User: The target is a YCII-related domain-containing protein from Actinomycetota, possibly a single domain of it: MHYVLTLHYRDGEGPEMGTPEFEAEMKVWNALNDEMKAAGVIVGVGGLSPETATTLRTRGGEEIVTDGPFAETKEILFSLYVIDVEDLDAALAWARRMPATEYGSVQIHASSYGFQTA

The starting binder is a nanobody: QVQLQESGGGLVQAGGSLRLSCAASGFTKFLGMQGWYRQAPGKEREFVAAIRVRKDINYADSVKGRFTISRDNAKNTVYLQMNSLKPEDTAVYYCAADLYVGLRWHSYWGQGTQVTVSS

Predicted structure:
């Protein structure tokens, strides 16, 4: 079953660029991603540039385009994983190992129709 | 292969300015961070400045207000404008980049360029 993991950081939290903490975290992500690849659970991984968010809406027949996310929040989406695992417990087992749980959150959704390729 | 090539180092009098350049080649679209580090004789390498792909910028406290990092995306080049230079800024300056490829972060370093600030 496909699960979508959305990774968030709290504004102002997480290791700062150019610090030893940032370098150490990159190693943790590398080890985790190596293990996930070896286990064959990765469907896809994407990084996001949070400051590039653009929101499109239609209201009363009018198109509205705004800079920023659809809602202001203190937890900012920065990455997405799609994984193929047996169940939610298996998805949680992988998510618990993600550094993002310490300075933000990992939200998990079961995919309603799976991931499709065009 | 990713390569970083620094230029713009040299000898300058205290209070002067220099502009360092770091041209990246080999892979450019997925750089997470580019930045500058420096190492003075007998000291550990220390962070100077970093910029992410979209202008998230961080500076070491010792250079804030004097140094400015910038990026030219079209040239895939990062610059360090160093103003009000002090003898304490004398060091080898290294360009660094972090690239996310194949679900891994990779760090790349240039060869370094000498900056010498005389009184």

Where do they meet?

Expert: Every structure and effect on binding described here is computed rather than measured. Numbering runs sequentially along each chain, not by an antibody scheme. The binder's CDR3 lies along a target helix bearing Glu23, Met26, Asn30, Asn33, Asp34 and Lys37, and reaches Ile42 and Val45. CDR1, CDR2 and the framework meet the target loop around Met17 and Gly18.

User: What does Gln34→Glu/Gly102→Asp do?

Expert: Gln34 in CDR1 has no lasting target contact, and Gly102 in CDR3 grazes target Lys37. The variant scores level with the start, which remains the running best. Glu34 still lacks a partner, while Asp102 makes a backbone hydrogen bond to Lys37.

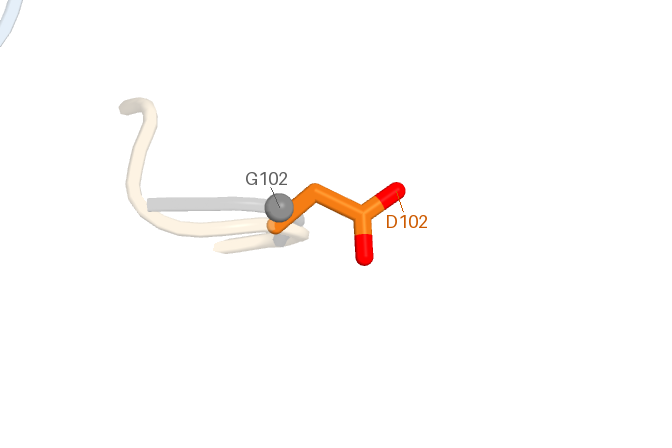
Gly102→Asp, with no target residue near enough to draw; close-ups show old side chains gray, new ones orange and target residues blue. Dashes in these pictures mark polar contacts in a single prediction; the text goes by what most predictions agree on, which may be fewer bonds.

User: And Leu103→Ile?

Expert: Leu103 in CDR3 nestles against target Asn33, Lys37, Ile42 and Val45, with a backbone hydrogen bond to Asn33. Isoleucine scores far below it, and no reliable pose emerges. Branching next to the backbone may fit this patch poorly, despite similar hydrophobicity.

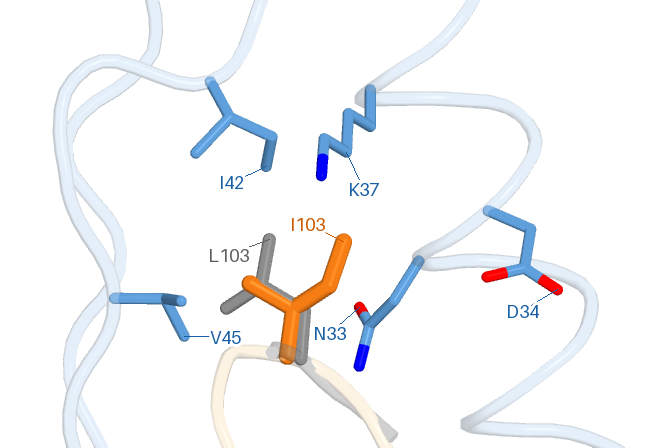
Leu103→Ile beside target Asn33, Lys37, Ile42 and Val45.

User: What about Asp56→Thr/Arg104→Asn?

Expert: Asp56 in CDR2 sits near the like-charged target Glu51. Arg104 in CDR3 rests on target Asn30 and forms a salt bridge with Asp34. The pair comes out far behind in the prediction, with its placement uncertain. Losing the bridge is a plausible cause, though neither substitution is isolated.

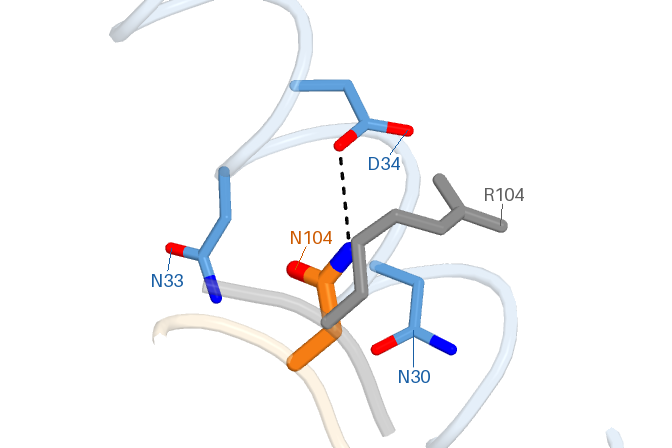
Arg104→Asn with target Asn30, Asn33 and Asp34.

User: How does Ala50→Leu/Leu103→Asp fare?

Expert: Ala50 in CDR2 brushes target Met17, while Leu103 covers target Ile42 and Val45. This variant is expected to reduce affinity sharply and has no dependable pose. A charge on the hydrophobic patch, crowding near Met17, or both could be responsible.

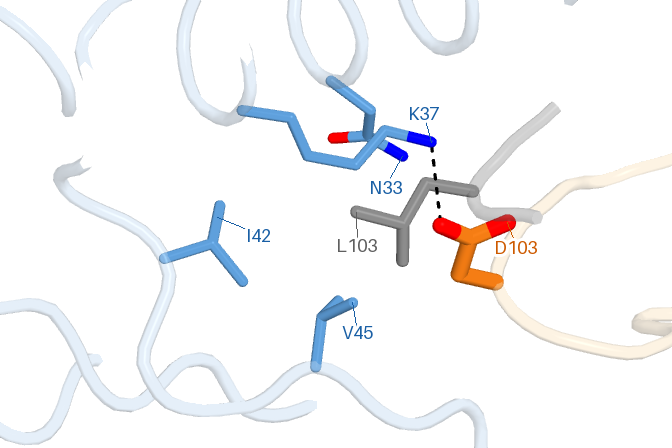
Leu103→Asp near target Asn33, Lys37, Ile42 and Val45.

User: And Arg104→Glu?

Expert: The arginine pairs with target Asp34. Reversing its charge scores far below the running best and leaves the complex poorly defined, probably because attraction becomes repulsion.

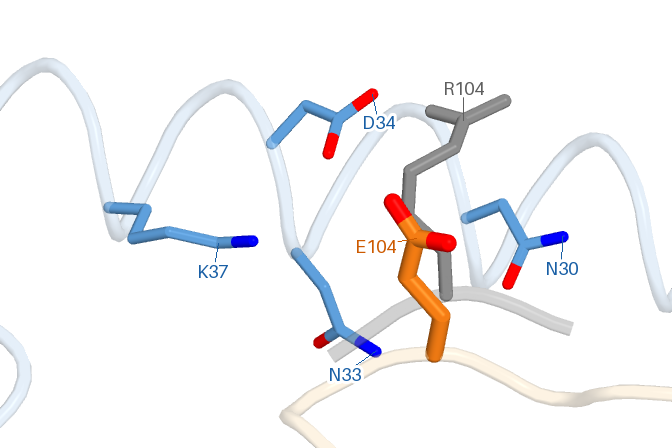
Arg104→Glu with target Asn30, Asp34 and Lys37.

User: What happens with Asp98→Tyr/Leu103→Tyr?

Expert: Asp98 in CDR3 touches target Met26 and lies near the similarly charged Glu23; Leu103 occupies the hydrophobic patch. Predicted affinity is about unchanged, so neither substitution is kept. Tyr98 contacts target Phe22 and Met26 and hydrogen-bonds to Glu23 and the Gly18 backbone, while Tyr103 retains most of leucine's contacts. Binder Tyr37 gains loop contacts, but binder Phe47, Asn58 and Tyr100 lose interactions, so gains and losses may cancel.

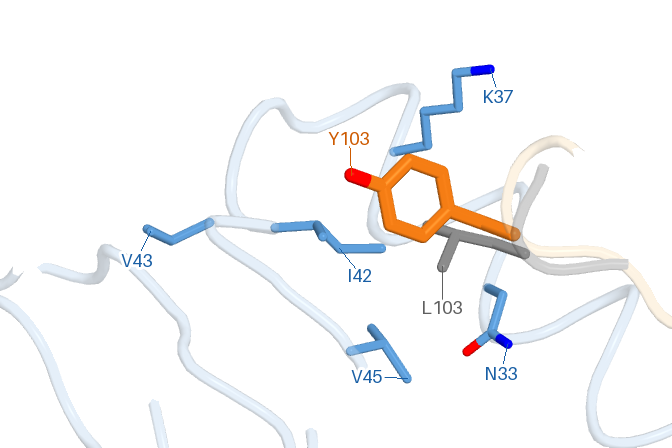
Leu103→Tyr beside target Asn33, Lys37, Ile42 and Val45.

User: And Asn58→Ser/Asp98→Tyr?

Expert: Asn58 in CDR2 hydrogen-bonds to the backbone of target Met17, and Asp98 touches target Met26. The variant roughly ties with the running best and is set aside. Tyr98 lies against target Phe22, Glu23 and Met26, hydrogen-bonding to Glu23. Ser58 loses hold of the loop and binder Phe47 leaves Gly18, perhaps offsetting that gain.

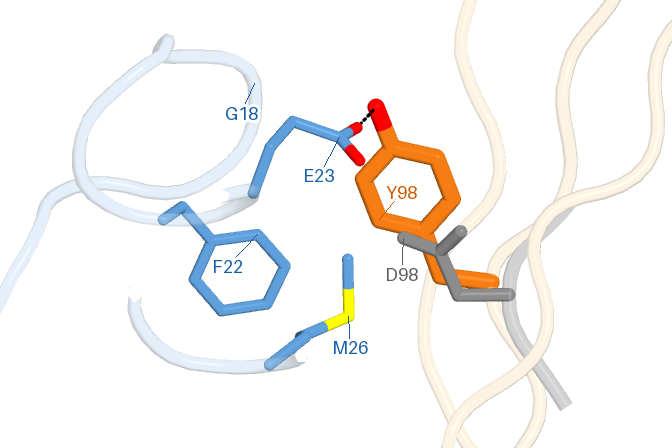
Asp98→Tyr with target Gly18, Phe22, Glu23 and Met26.

User: What does Ser107→Trp do?

Expert: Ser107 in CDR3 only skims target Glu23 and Met26. Tryptophan comes out far behind in the prediction, without a trustworthy pose. There may be too little room for its rings.

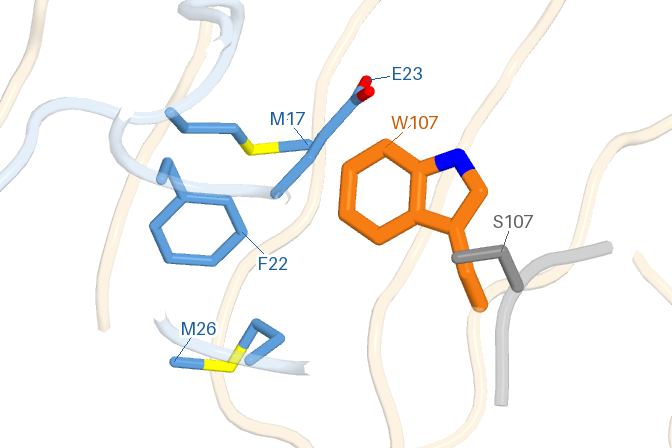
Ser107→Trp near target Phe22, Glu23 and Met26.

User: And Asp98→Leu?

Expert: The aspartate sits on target Met26, close to Glu23. Leucine scores about the same and is not adopted. It contacts target Phe22, and binder Tyr37 reaches Gly18, but binder Asn58 loses its hydrogen bond. Removing the like charge seems insufficient by itself.

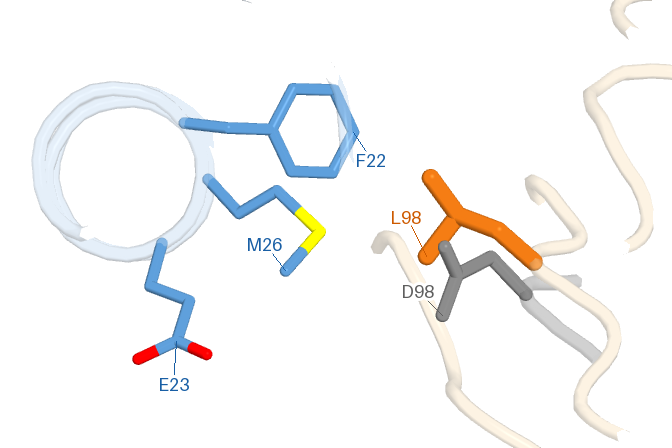
Asp98→Leu with target Phe22, Glu23 and Met26.

User: How about Tyr100→Leu?

Expert: Tyr100 in CDR3 hydrogen-bonds to target Asn33. A large reduction in affinity is expected, and the binder cannot be placed reliably. Leucine lacks both the hydroxyl and the ring, and either loss could matter.

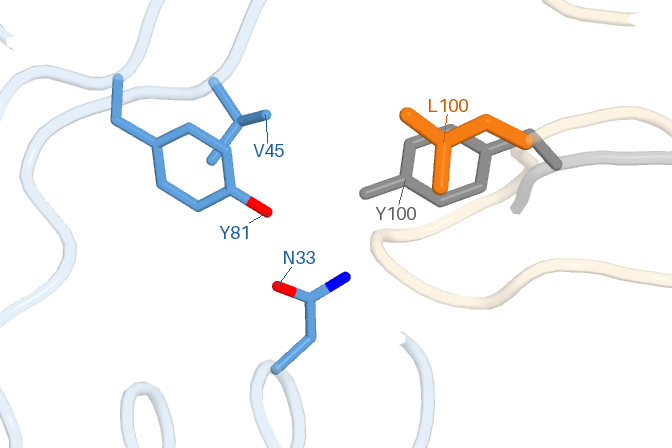
Tyr100→Leu beside target Asn33, Val45 and Tyr81.

User: What about Arg104→Lys/Trp105→Arg?

Expert: Arg104 bridges to target Asp34, while its neighbour Trp105 leans on target Met26 and makes a backbone hydrogen bond to Asn30. Together the substitutions score far below the running best, with no credible pose. Lysine preserves the charge, so its different shape or the missing tryptophan ring may be the cause.

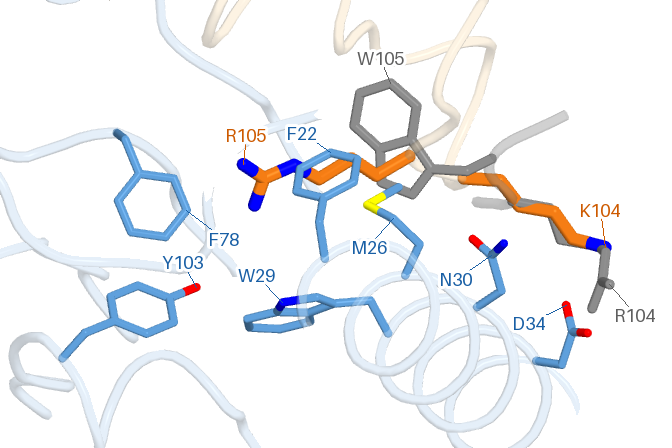
Arg104→Lys/Trp105→Arg with target Met26, Trp29, Asn30 and Asp34.

User: And Arg104→Leu?

Expert: Arginine supplies both packing against target Asn30 and a charge for Asp34. The prediction puts leucine far behind, its contacts unresolved. Since a neutral replacement also suffers, the salt bridge itself probably matters.

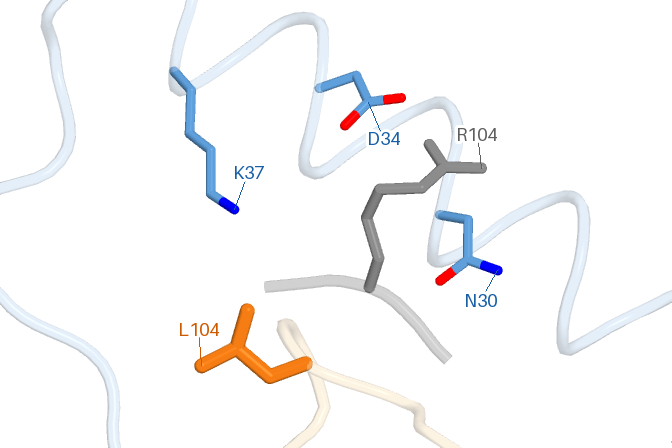
Arg104→Leu near target Asn30, Asp34 and Lys37.

User: What does Trp105→Leu do?

Expert: The tryptophan covers target Met26. This substitution is expected to reduce affinity greatly and gives no convincing pose. A smaller hydrophobic group apparently cannot replace the broad indole surface.

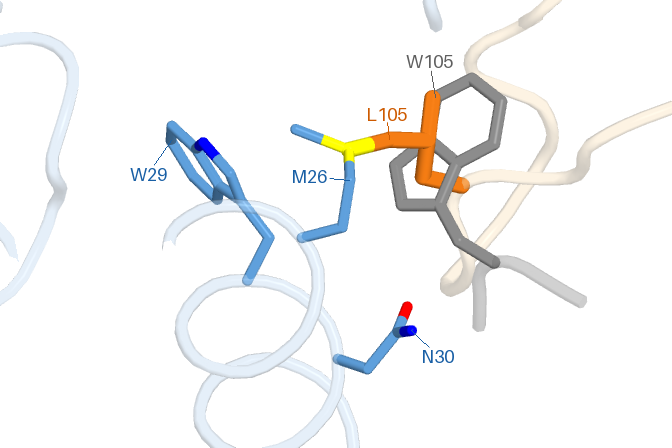
Trp105→Leu beside target Met26, Trp29 and Asn30.

User: And Asp98→Trp/Trp105→Val?

Expert: Both original residues touch target Met26. The variant scores far below the running best, and its arrangement is uncertain. That fits a need for tryptophan at binder position 105, although bulk at 98 could contribute.

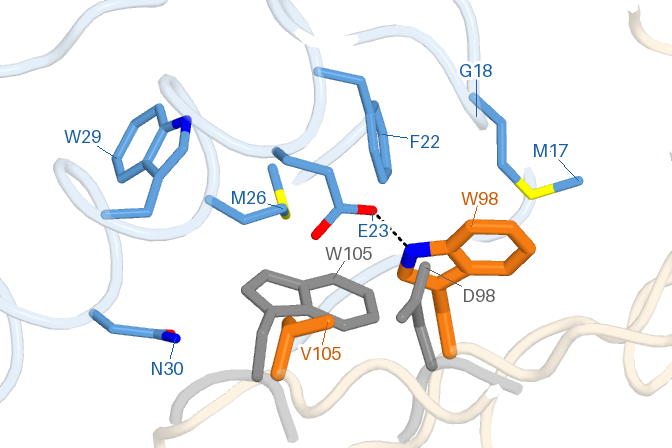
Asp98→Trp/Trp105→Val with target Phe22, Glu23, Met26 and Asn30.

User: How does Met33→Phe fare?

Expert: Met33 in CDR1 rests against target Met17. Phenylalanine scores above it, and this variant becomes the running best. Phe33 keeps Met17 and adds target Gly18 and Phe22, while framework Tyr37 now touches Gly18 and hydrogen-bonds to its backbone. The ring likely fills the space between loop and helix more completely.

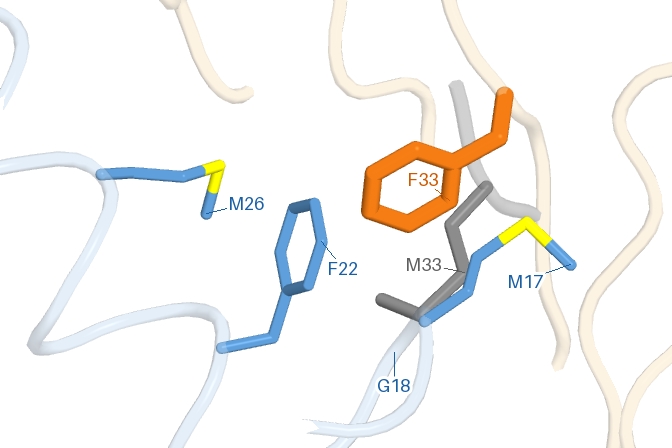
Met33→Phe near target Met17, Gly18, Phe22 and Met26.

User: What about Asp98→Phe/Gly102→Asp?

Expert: With Phe33 in place, Asp98 touches target Met26, and Gly102 makes a backbone hydrogen bond to target Lys37. The pair comes out ahead in the prediction, and both are carried forward. Phe98 lies against target Glu23 and Met26, Asp102 keeps the backbone bond, and binder Phe33 now reaches Met26. Broader aromatic packing or an acid near Lys37 may help, but their contributions cannot be separated.

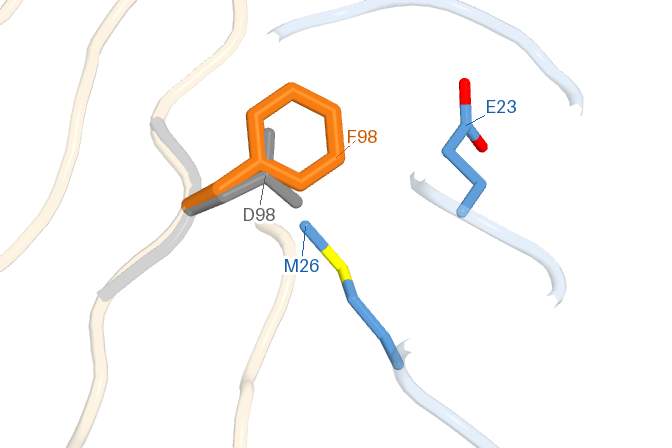
Asp98→Phe with target Glu23 and Met26.

User: And Arg52→Thr/Arg54→Asp?

Expert: In CDR2 of the running best, Arg52 contacts target Met17 and Arg54 grazes target Thr52. The substitutions are expected to enhance affinity, and both are kept. The binder's new Thr52 still contacts Met17, while Asp54 only brushes target Ser49. These contacts do not explain the gain.

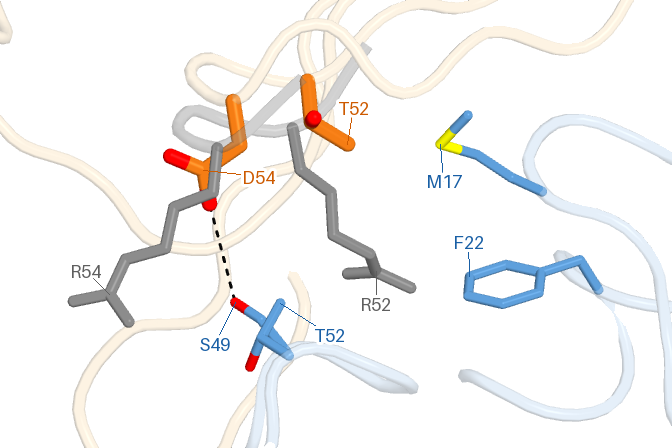
Arg52→Thr/Arg54→Asp beside target Met17, Phe22, Ser49 and Thr52.

User: Which design is best overall?

Expert: The one carrying Met33→Phe/Arg52→Thr/Arg54→Asp/Asp98→Phe/Gly102→Asp scores far above the start, with a confidently predicted interface. Its sequence is: QVQLQESGGGLVQAGGSLRLSCAASGFTKFLGFQGWYRQAPGKEREFVAAITVDKDINYADSVKGRFTISRDNAKNTVYLQMNSLKPEDTAVYYCAAFLYVDLRWHSYWGQGTQVTVSS

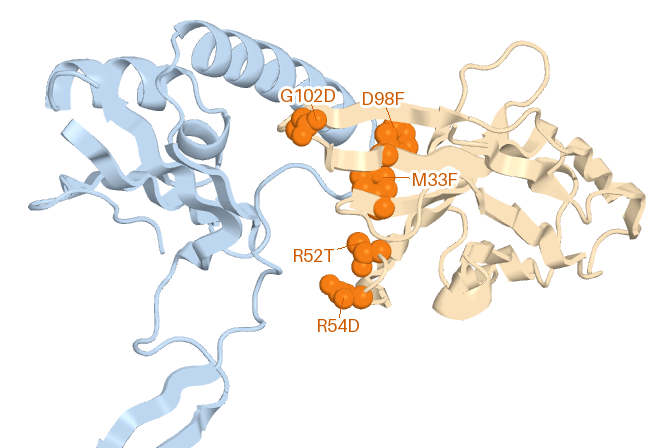
The whole final complex, with the target pale blue, the binder pale orange and side chains that differ from the start as orange spheres.

User: What does this target want from a binder?

Expert: The predictions favor aromatic side chains over the target's Met17, Phe22 and Met26 surface, supplied by binder Phe33, Phe98 and Trp105. Further along, they favor binder Tyr100 hydrogen-bonding to Asn33, Leu103 covering Ile42 and Val45, and a positive Arg104 facing Asp34. Binder Tyr37, Phe47 and Asn58 hold the target loop, and framework Arg45 pairs with target Glu23. Binder Thr52 with Asp54, and Phe98 with Asp102, are supported only as pairs.

The predictions argue against removing the charge at binder position 104, shrinking the aromatics at 100 or 105, placing isoleucine or probably an acid at 103, and putting a bulky ring at 107. They also suggest that a new contact is worth little when it costs an existing one.